# A helical minibinder against a DUF2442 protein

The starting design is a 91-residue minibinder set against a DUF2442 domain-containing protein from Chromobacterium violaceum.

Target: MEVSANELEAASSRMEMLQREYSTLRSVQYRSEEGVIVFILANDRELKFRPDDLQATYGATPEQLREIEISPSGLGVYFETLEEDVSLIGLLEGRRGSAKWMAEHPLAS

Starting binder: MDEKLAELISVVATNLAYYRFLKKKGFDPKEVRKSYRKPIELFMKVLDALEKGELTEEKIEEYLEKIEKYDDTMIDELVFKYKQVLEAKKQ

Backbone model:
């Protein structure tokens, strides 16, 4: 497959559309006092997940969750020490990992 | 099986085509952001296994699961970052 100018423009336009459809990330941090990763969106919505709730952070130590980078689009999260990615859109749609992983790790209530 | 193999080939070929395109433009995604390194290395590993005929049904499913955890907007994110770099160079 060769990458054309039209395909580059389509990819860029898709990302811009996603940024309009979803609030982007303002900050992401691990709060050790609560034992949760907190995602704060530009619209002030908060999402909280325990590390074990997400495939990408399952079994992670607090030290492994210290360095977190938000992607250029504001829709991705990179845990630098773990070398793992989390999709904000995925989280908002209930995707905590692969379908297989989620079937094996239901959320505790 | 043939459907899962076709999916794996399609995802890998598409992502590597964009990677090679950007690299030829002097924008190596692996050097720009650490988060792009693991997915690209995975895609290259899958391509190598495909060329060597080393993909079993179990390996195909394993690779598809590994790829699934990466955001399906990765290409769009790479292009978005590339355009940001180009805009910065105009200033």
């Amino acid at each position: 497959m060769e990458v054309s100018a039209n395909e580059l423009e389509a990819a860029s336009s898709r990302m811009e559309m996603l940024q309009r459809e979803y609030s982007t990330l303002r900050s992401v941090q691990y709060r050790s006092e609560e034992g949760v990763i907190v995602f704060i969106l530009a619209n002030d919505r908060e999402l909280k997940f325990r590390p074990d709730d997400l495939q990408a952070t399952y079994g992670a130590t607090p030290e492994q969750l210290r360095e977190i980078e938000i992607s250029p689009s504001g829709l991705g999260v990179y845990f630098e020490t773990l070398e793992e990615d989390v999709s904000l859109i995925g989280l908002l749609e209930g995707r905590r990992g692969s379908a297989k992983w989620m079937a094996e790790h239901p959320l505790a209530s | 099986m043939d459907e899962k193999l076709a999916e794996l080939i399609s995802v890998v070929a598409t992502n590597l085509a964009y990677y090679r395109f950007l690299k030829k433009k002097g924008f190596d995604p692996k050097e720009v952001r650490k988060s792009y390194r693991k997915p690209i290395e995975l895609f290259m590993k899958v391509l190598d296994a495909l060329e060597k005929g080393e993909l079993t049904e179990e390996k195909i499913e394993e690779y598809l699961e590994k790829i699934e955890k990466y955001d399906d907007t990765m290409i769009d994110e790479l292009v978005f970052k590339y355009k940001q770099v180009l805009e910065a160079k105009k200033q």

Binder helices 1 and 4 lie against the target's N-terminal stretch and first helix, with helix 4 also reaching the loop around target Pro72. Helices 2 and 3 meet acidic strand residues and the region around target Ser98. All structures and mutational effects described here come from computer prediction, not measurement.

Each round mutates the parent sequence, the best design so far. Residues belong to the binder unless marked as the target's.

## Round 1: Glu68Lys, Lys83Glu

Glu68 touches target Ser98 and hydrogen-bonds to the target Ala99 backbone, while Lys83 pairs with target Glu9. The variant has lower predicted affinity than the parent sequence. No reliable bound structure emerges, but placing an acid beside target Glu9 may cause repulsion.

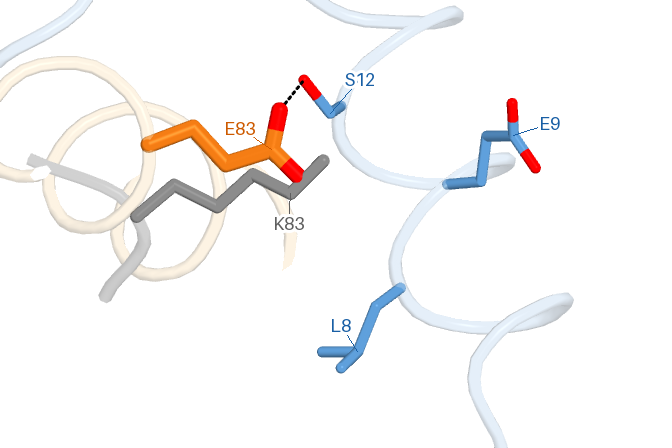
Lys83Glu beside target Leu8, Glu9 and Ser12, with the old side chain gray, the new one orange and target residues blue. Only one of the repeated predictions is pictured each time, with dashes for its possible hydrogen bonds; only those that persist from model to model count as bonds in the text.

## Round 2: Thr14Asp, Val79Ile

Thr14 rests on target Met1, and Val79 on target Leu8 and Ala11. This form is predicted to grip the target far less tightly. Its placement is uncertain, so a charge near methionine and crowding by isoleucine are only possible explanations.

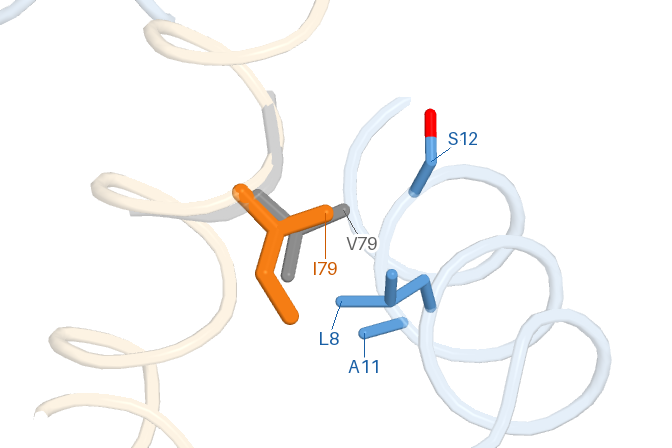
Val79Ile with target Leu8, Ala11 and Ser12.

## Round 3: Arg37Tyr, Glu68Gln, Asp71Met

Arg37 forms a salt bridge with target Glu83, Glu68 meets target Ser98 and Ala99, and Asp71 hydrogen-bonds to target Ser87. Computed binding weakens greatly, and the model finds no convincing arrangement. Removing three charged contact residues together may cost too much polar pairing.

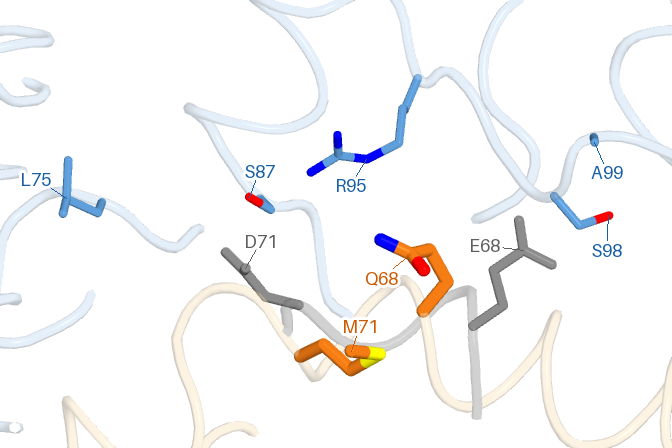
Glu68Gln and Asp71Met near target Ser87, Arg95, Ser98 and Ala99.

## Round 4: Lys69Arg, Lys81Tyr

Lys69 pairs with target Glu84, and Lys81 lies against target Pro72. Predicted affinity is much higher, and this variant becomes the parent sequence. Arg69 keeps the salt bridge and also reaches target Gln55, while Tyr81 stays on the proline. Arginine's broad charged tip and a ring facing proline are both plausible benefits, though their shares cannot be separated.

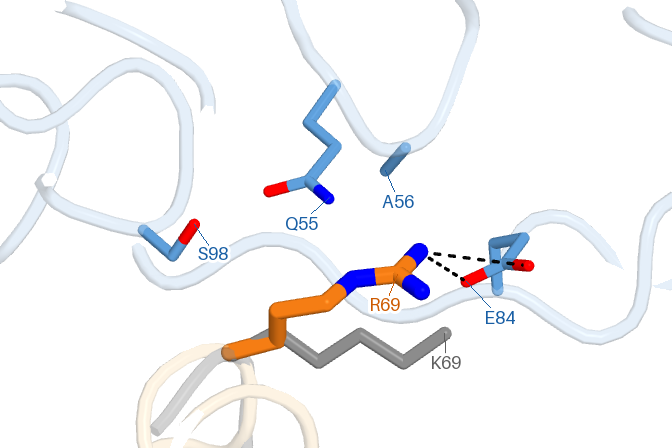
Lys69Arg with target Gln55, Ala56, Glu84 and Ser98.

## Round 5: Arg33Tyr, Lys83Gln

Arg33 pairs with target Glu69 and touches target Ser71 and Pro72; Lys83 engages target Glu9 and Ser12. The mutated binder is expected to hold the target less tightly. Tyr33 keeps the same neighbors and Gln83 still hydrogen-bonds to target Ser12, but both salt bridges vanish, the likely cost.

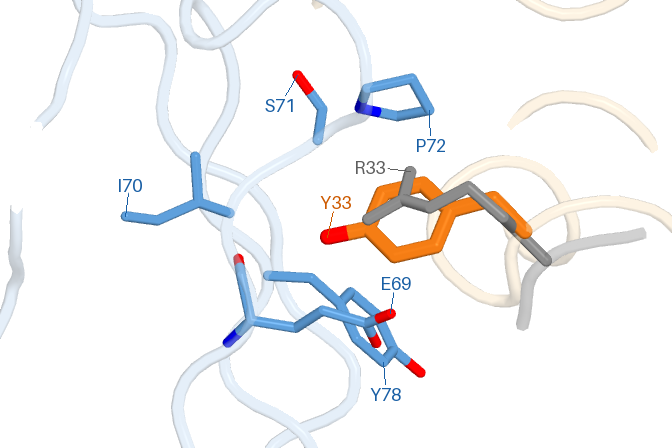
Arg33Tyr with target Glu69, Ser71, Pro72 and Tyr78.

## Round 6: Glu65Asp, Thr73Tyr, Phe80Tyr

Glu65 contacts target Ser98 and Lys100, Thr73 touches target Leu18, and Phe80 covers target Met15, Glu16, Gln19 and Ser73. Modelled binding is essentially unchanged, and the parent sequence stays. Asp65 retains the hydrogen bond to target Ser98, Tyr73 meets target Leu75 instead, and Tyr80 exchanges target Glu16 for Pro72. Keeping the acid and the ring probably preserves their roles.

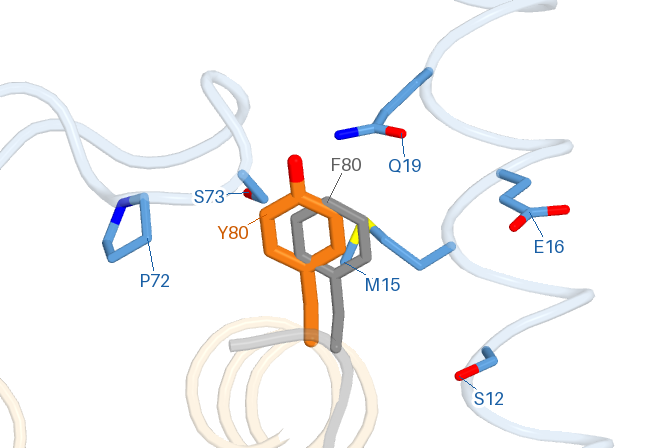
Phe80Tyr among target Met15, Glu16, Gln19, Pro72 and Ser73.

## Round 7: Tyr18Phe, Glu68Arg, Arg69Met

Tyr18 touches target Val3, Glu68 meets target Ser98 and Ala99, and Arg69 engages target Gln55 and Glu84. Predicted affinity falls far below that of the parent sequence. Phe18 adds contacts with target Glu7 and Leu8, but Arg68 finds no stable partner and Met69 cannot form the salt bridge. The losses on helix 3 probably dominate.

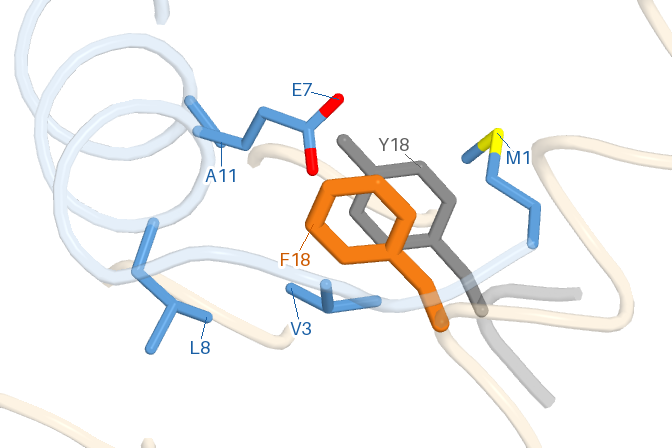
Tyr18Phe with target Val3, Glu7 and Leu8.

## Round 8: Tyr18Asn, Phe21Val, Phe80Glu

Tyr18 and Phe21 cover target Val3, with Phe21 also on target Leu8; Phe80 lies over target Met15 and its neighbors. This form is predicted to grip far more loosely, with no dependable docking position. Three rings disappear at once, and Glu80 would bring negative charge near target Glu16, which may contribute.

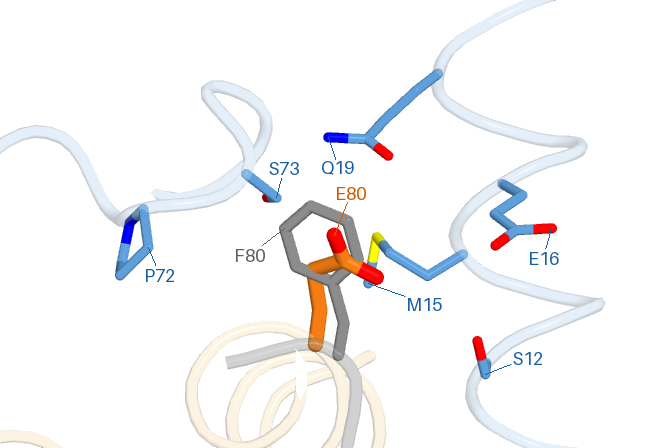
Phe80Glu among target Met15, Glu16, Gln19 and Ser73.

## Round 9: Asp71Gln, Tyr81Val, Lys83Pro

Asp71 hydrogen-bonds to target Ser87, Tyr81 rests on target Pro72, and Lys83 engages target Glu9 and Ser12. Computed binding is greatly weakened. Val81 still touches the proline, but Gln71 and Pro83 lose their partners. Pro83 may also distort helix 4, consistent with Phe80 losing some contacts.

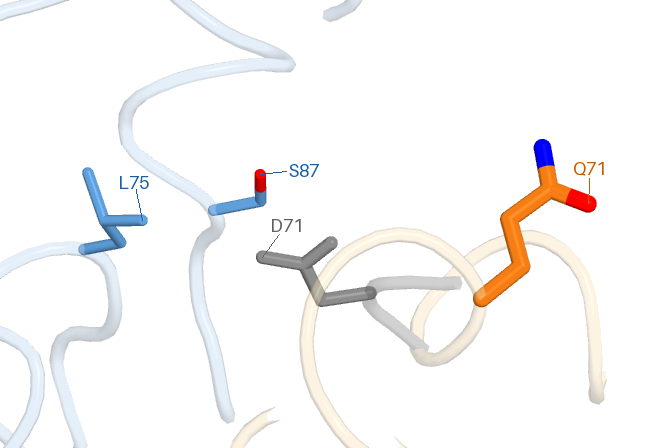
Asp71Gln near target Leu75 and Ser87.

## Round 10: Tyr36Phe, Asp76Gln

Tyr36 grazes target Pro72, while Asp76 pairs with target Arg14 and touches target Ala11 and Met15. The variant has much lower predicted affinity. Phe36 makes no lasting contact, and Gln76 stays beside the arginine without a salt bridge. The missing charge is a likely cause, although the lost hydroxyl at 36 may matter too.

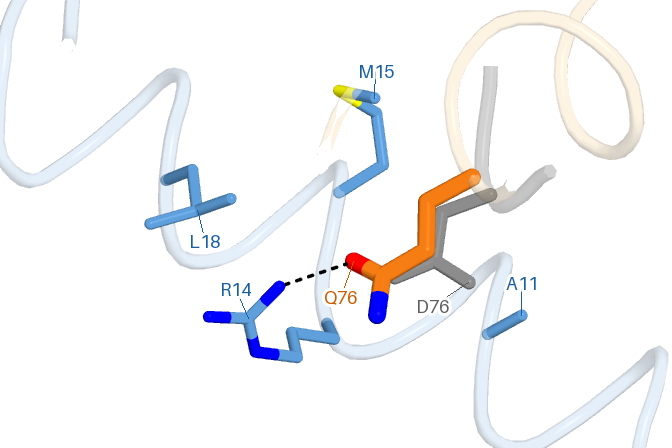
Asp76Gln with target Ala11, Arg14 and Met15.

## Round 11: Ala17Pro, Tyr18His, Arg69Lys

Ala17 and Tyr18 touch target Met1 and Val3, respectively, and Arg69 engages target Gln55 and Glu84. The expected grip is far weaker, and no trustworthy complex forms. Proline may disrupt helix 1, and the return to lysine may undo part of the earlier gain.

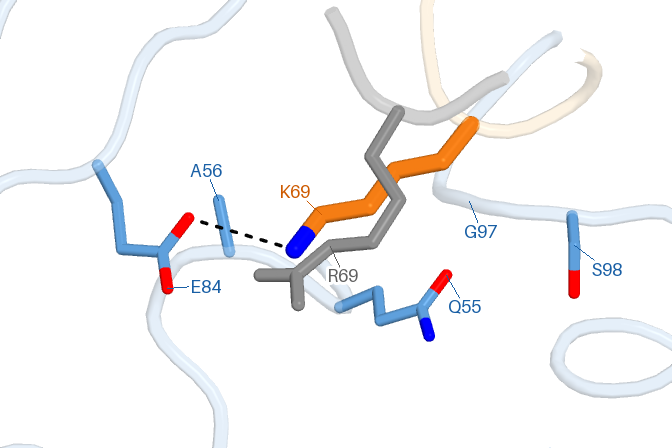
Arg69Lys near target Gln55, Glu84 and Ser98.

## Round 12: Arg33Ser, Glu65Leu, Arg69Lys

Arg33 and Arg69 pair with target Glu69 and Glu84, respectively, and Glu65 hydrogen-bonds to target Ser98. Modelled binding weakens sharply. Ser33 offers only a hydrogen bond to target Glu69, Lys69 hardly reaches its acid, and Leu65 disengages, as does Glu68. Several polar anchors seem to fail together.

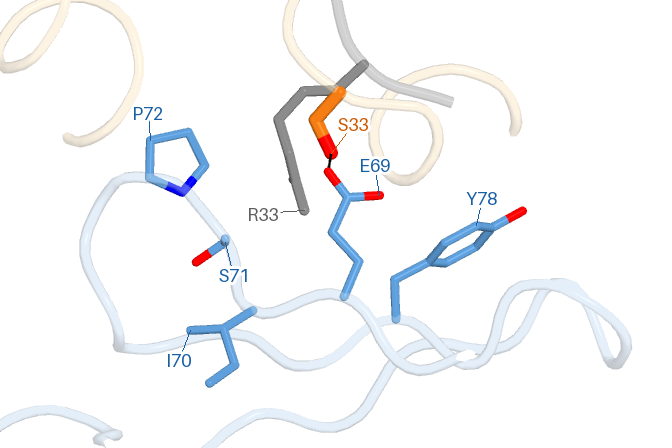
Arg33Ser with target Glu69, Ser71 and Pro72.

## Round 13: Glu65Ala, Glu68Tyr

The two glutamates hold the target segment from Ser98 to Lys100. Their replacement gives much lower predicted affinity. Neither new residue keeps a steady contact, and Asp71 loses its hydrogen bond to target Ser87. This segment appears to favor carboxylates that accept its hydrogen bonds.

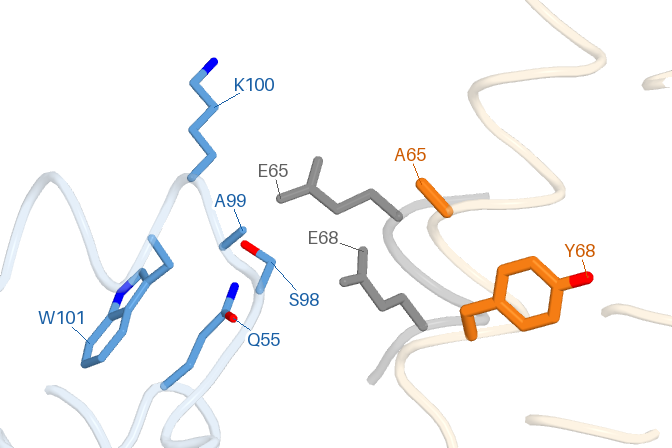
Glu65Ala and Glu68Tyr near target Ser98, Ala99 and Lys100.

## Round 14: Arg69Asn, Glu77His, Phe80Leu

Arg69 pairs with target Glu84, Glu77 hydrogen-bonds to target Ser71 and Ser73, and Phe80 covers target Met15 through Gln19. This form is predicted to hold on far less tightly. Asn69 hydrogen-bonds to target Gln55 but loses the salt bridge, His77 touches the loop without hydrogen bonds, and Leu80 no longer reaches target Gln19 or Ser73. The new contacts apparently cannot replace the old ones.

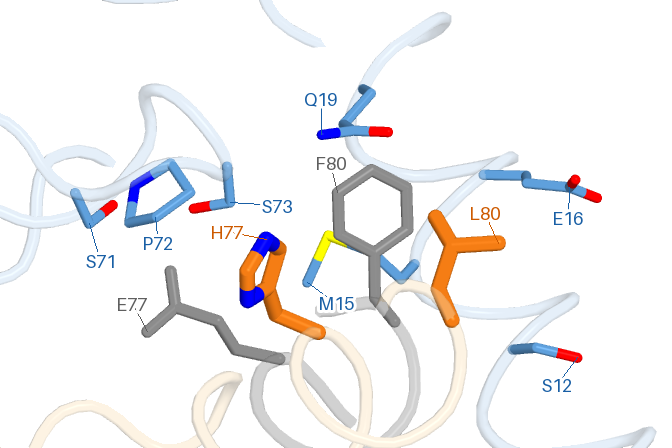
Phe80Leu and Glu77His with target Met15, Glu16, Ser71, Pro72 and Ser73.

## Round 15: Tyr36Phe, Lys38Asn

Tyr36 lightly touches target Pro72, and Lys38 binds both the side chain and backbone of target Glu83. Computed binding is much weaker. Asn38 keeps only the backbone hydrogen bond, suggesting that charge matters here. However, Phe36 again loses contact, and this mutation, shared with round 10, could contribute to both declines.

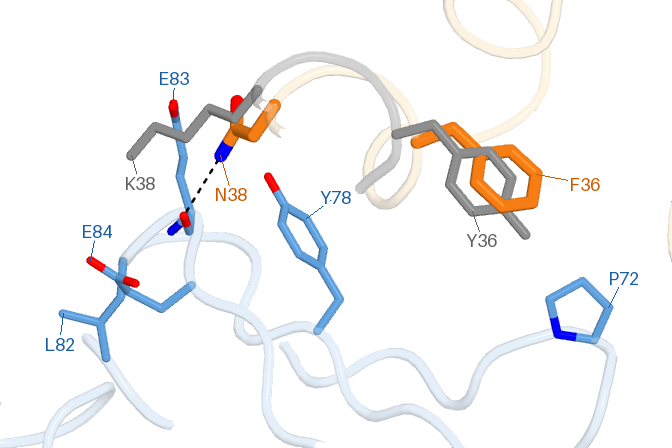
Lys38Asn and Tyr36Phe with target Pro72, Glu83 and Glu84.

## Round 16: Lys38Ser, Glu77Asp, Phe80Val

Lys38 engages target Glu83, Glu77 bonds to target Ser71 and Ser73, and Phe80 lies over target Met15. Predicted affinity is far lower, with no well-defined binding mode. All three replacements are smaller and may fall short of their partners.

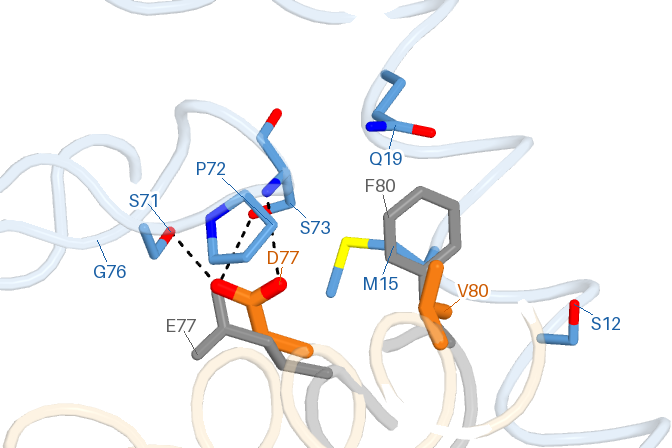
Glu77Asp and Phe80Val near target Met15, Gln19, Ser71 and Ser73.

## Round 17: Phe21Val, Glu65Asp, Thr73Tyr

Phe21 touches target Val3 and Leu8, Glu65 meets target Ser98 and Lys100, and Thr73 touches target Leu18. This form is predicted to grip more tightly and becomes the parent sequence. Val21 retains only target Val3, Asp65 keeps both partners, and Tyr73 spans target Leu18 and Ile89.

That added hydrophobic contact may help. Yet Asp65 and Tyr73 gave no net gain alongside Tyr80 in round 6, where Tyr73 sat differently, so no single mutation earns the credit.

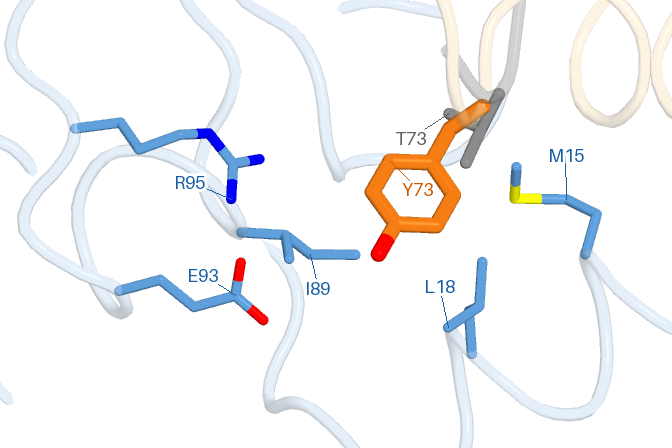
Thr73Tyr with target Met15, Leu18 and Ile89.

## Round 18: Val21Gln, Asp65Arg

Val21 touches target Val3, and Asp65 contacts target Ser98 and Lys100. Modelled binding weakens relative to the parent sequence. Gln21 keeps its contact, but Arg65 disengages and Glu68 loses its backbone hydrogen bond to target Ala99. A positive charge near target Lys100 is a plausible cause.

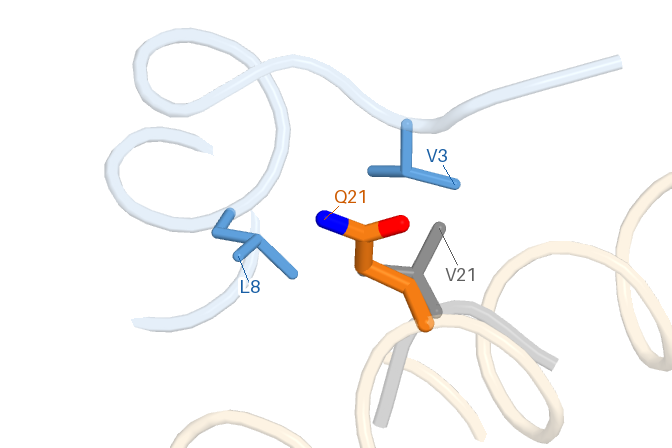
Val21Gln with target Val3 and Leu8.

## The resulting design

The best design comes from round 17 and carries Phe21Val, Glu65Asp, Lys69Arg, Thr73Tyr and Lys81Tyr. It is predicted to bind far better than the starting design, with a confidently modelled interface.

Final binder: MDEKLAELISVVATNLAYYRVLKKKGFDPKEVRKSYRKPIELFMKVLDALEKGELTEEKIEEYLDKIERYDDYMIDELVFYYKQVLEAKKQ

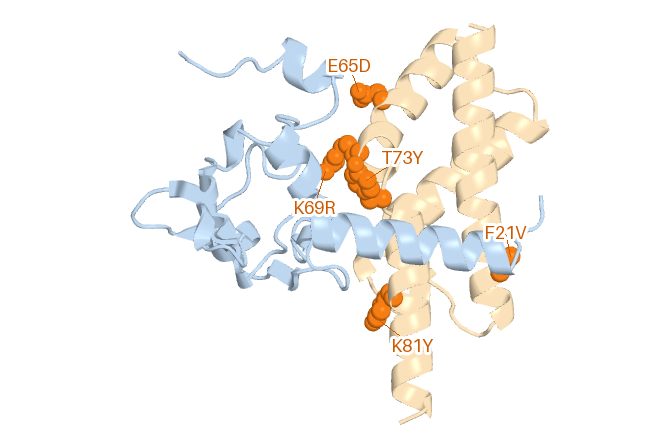
The final complex, with the target pale blue, the binder pale orange and side chains that differ from the start as orange spheres.

## What the target wants

Because mutations come in groups, individual preferences are inferences. The predictions favor positive side chains facing the target's acids: Arg33 at target Glu69, Lys38 and Arg69 around target Glu83 and Glu84, and Lys83 at target Glu9. They favor acids elsewhere: Asp or Glu at 65 and Glu68 along target Ser98 to Lys100, Asp76 at target Arg14, and Glu77 at target Ser71 and Ser73.

Among these polar anchors, the best model places Tyr18 and Val79 on target Leu8, Tyr73 on target Leu18 and Ile89, Phe80 over target Met15, and Tyr81 on target Pro72. Position 21 can manage without a ring, whereas 80 appears to need one.

The predictions argue against neutralizing or reversing the anchoring charges, shrinking residues 77 and 80, and putting proline in the contacting helices. Tyr36 is also worth keeping, since both variants lacking its hydroxyl fare much worse.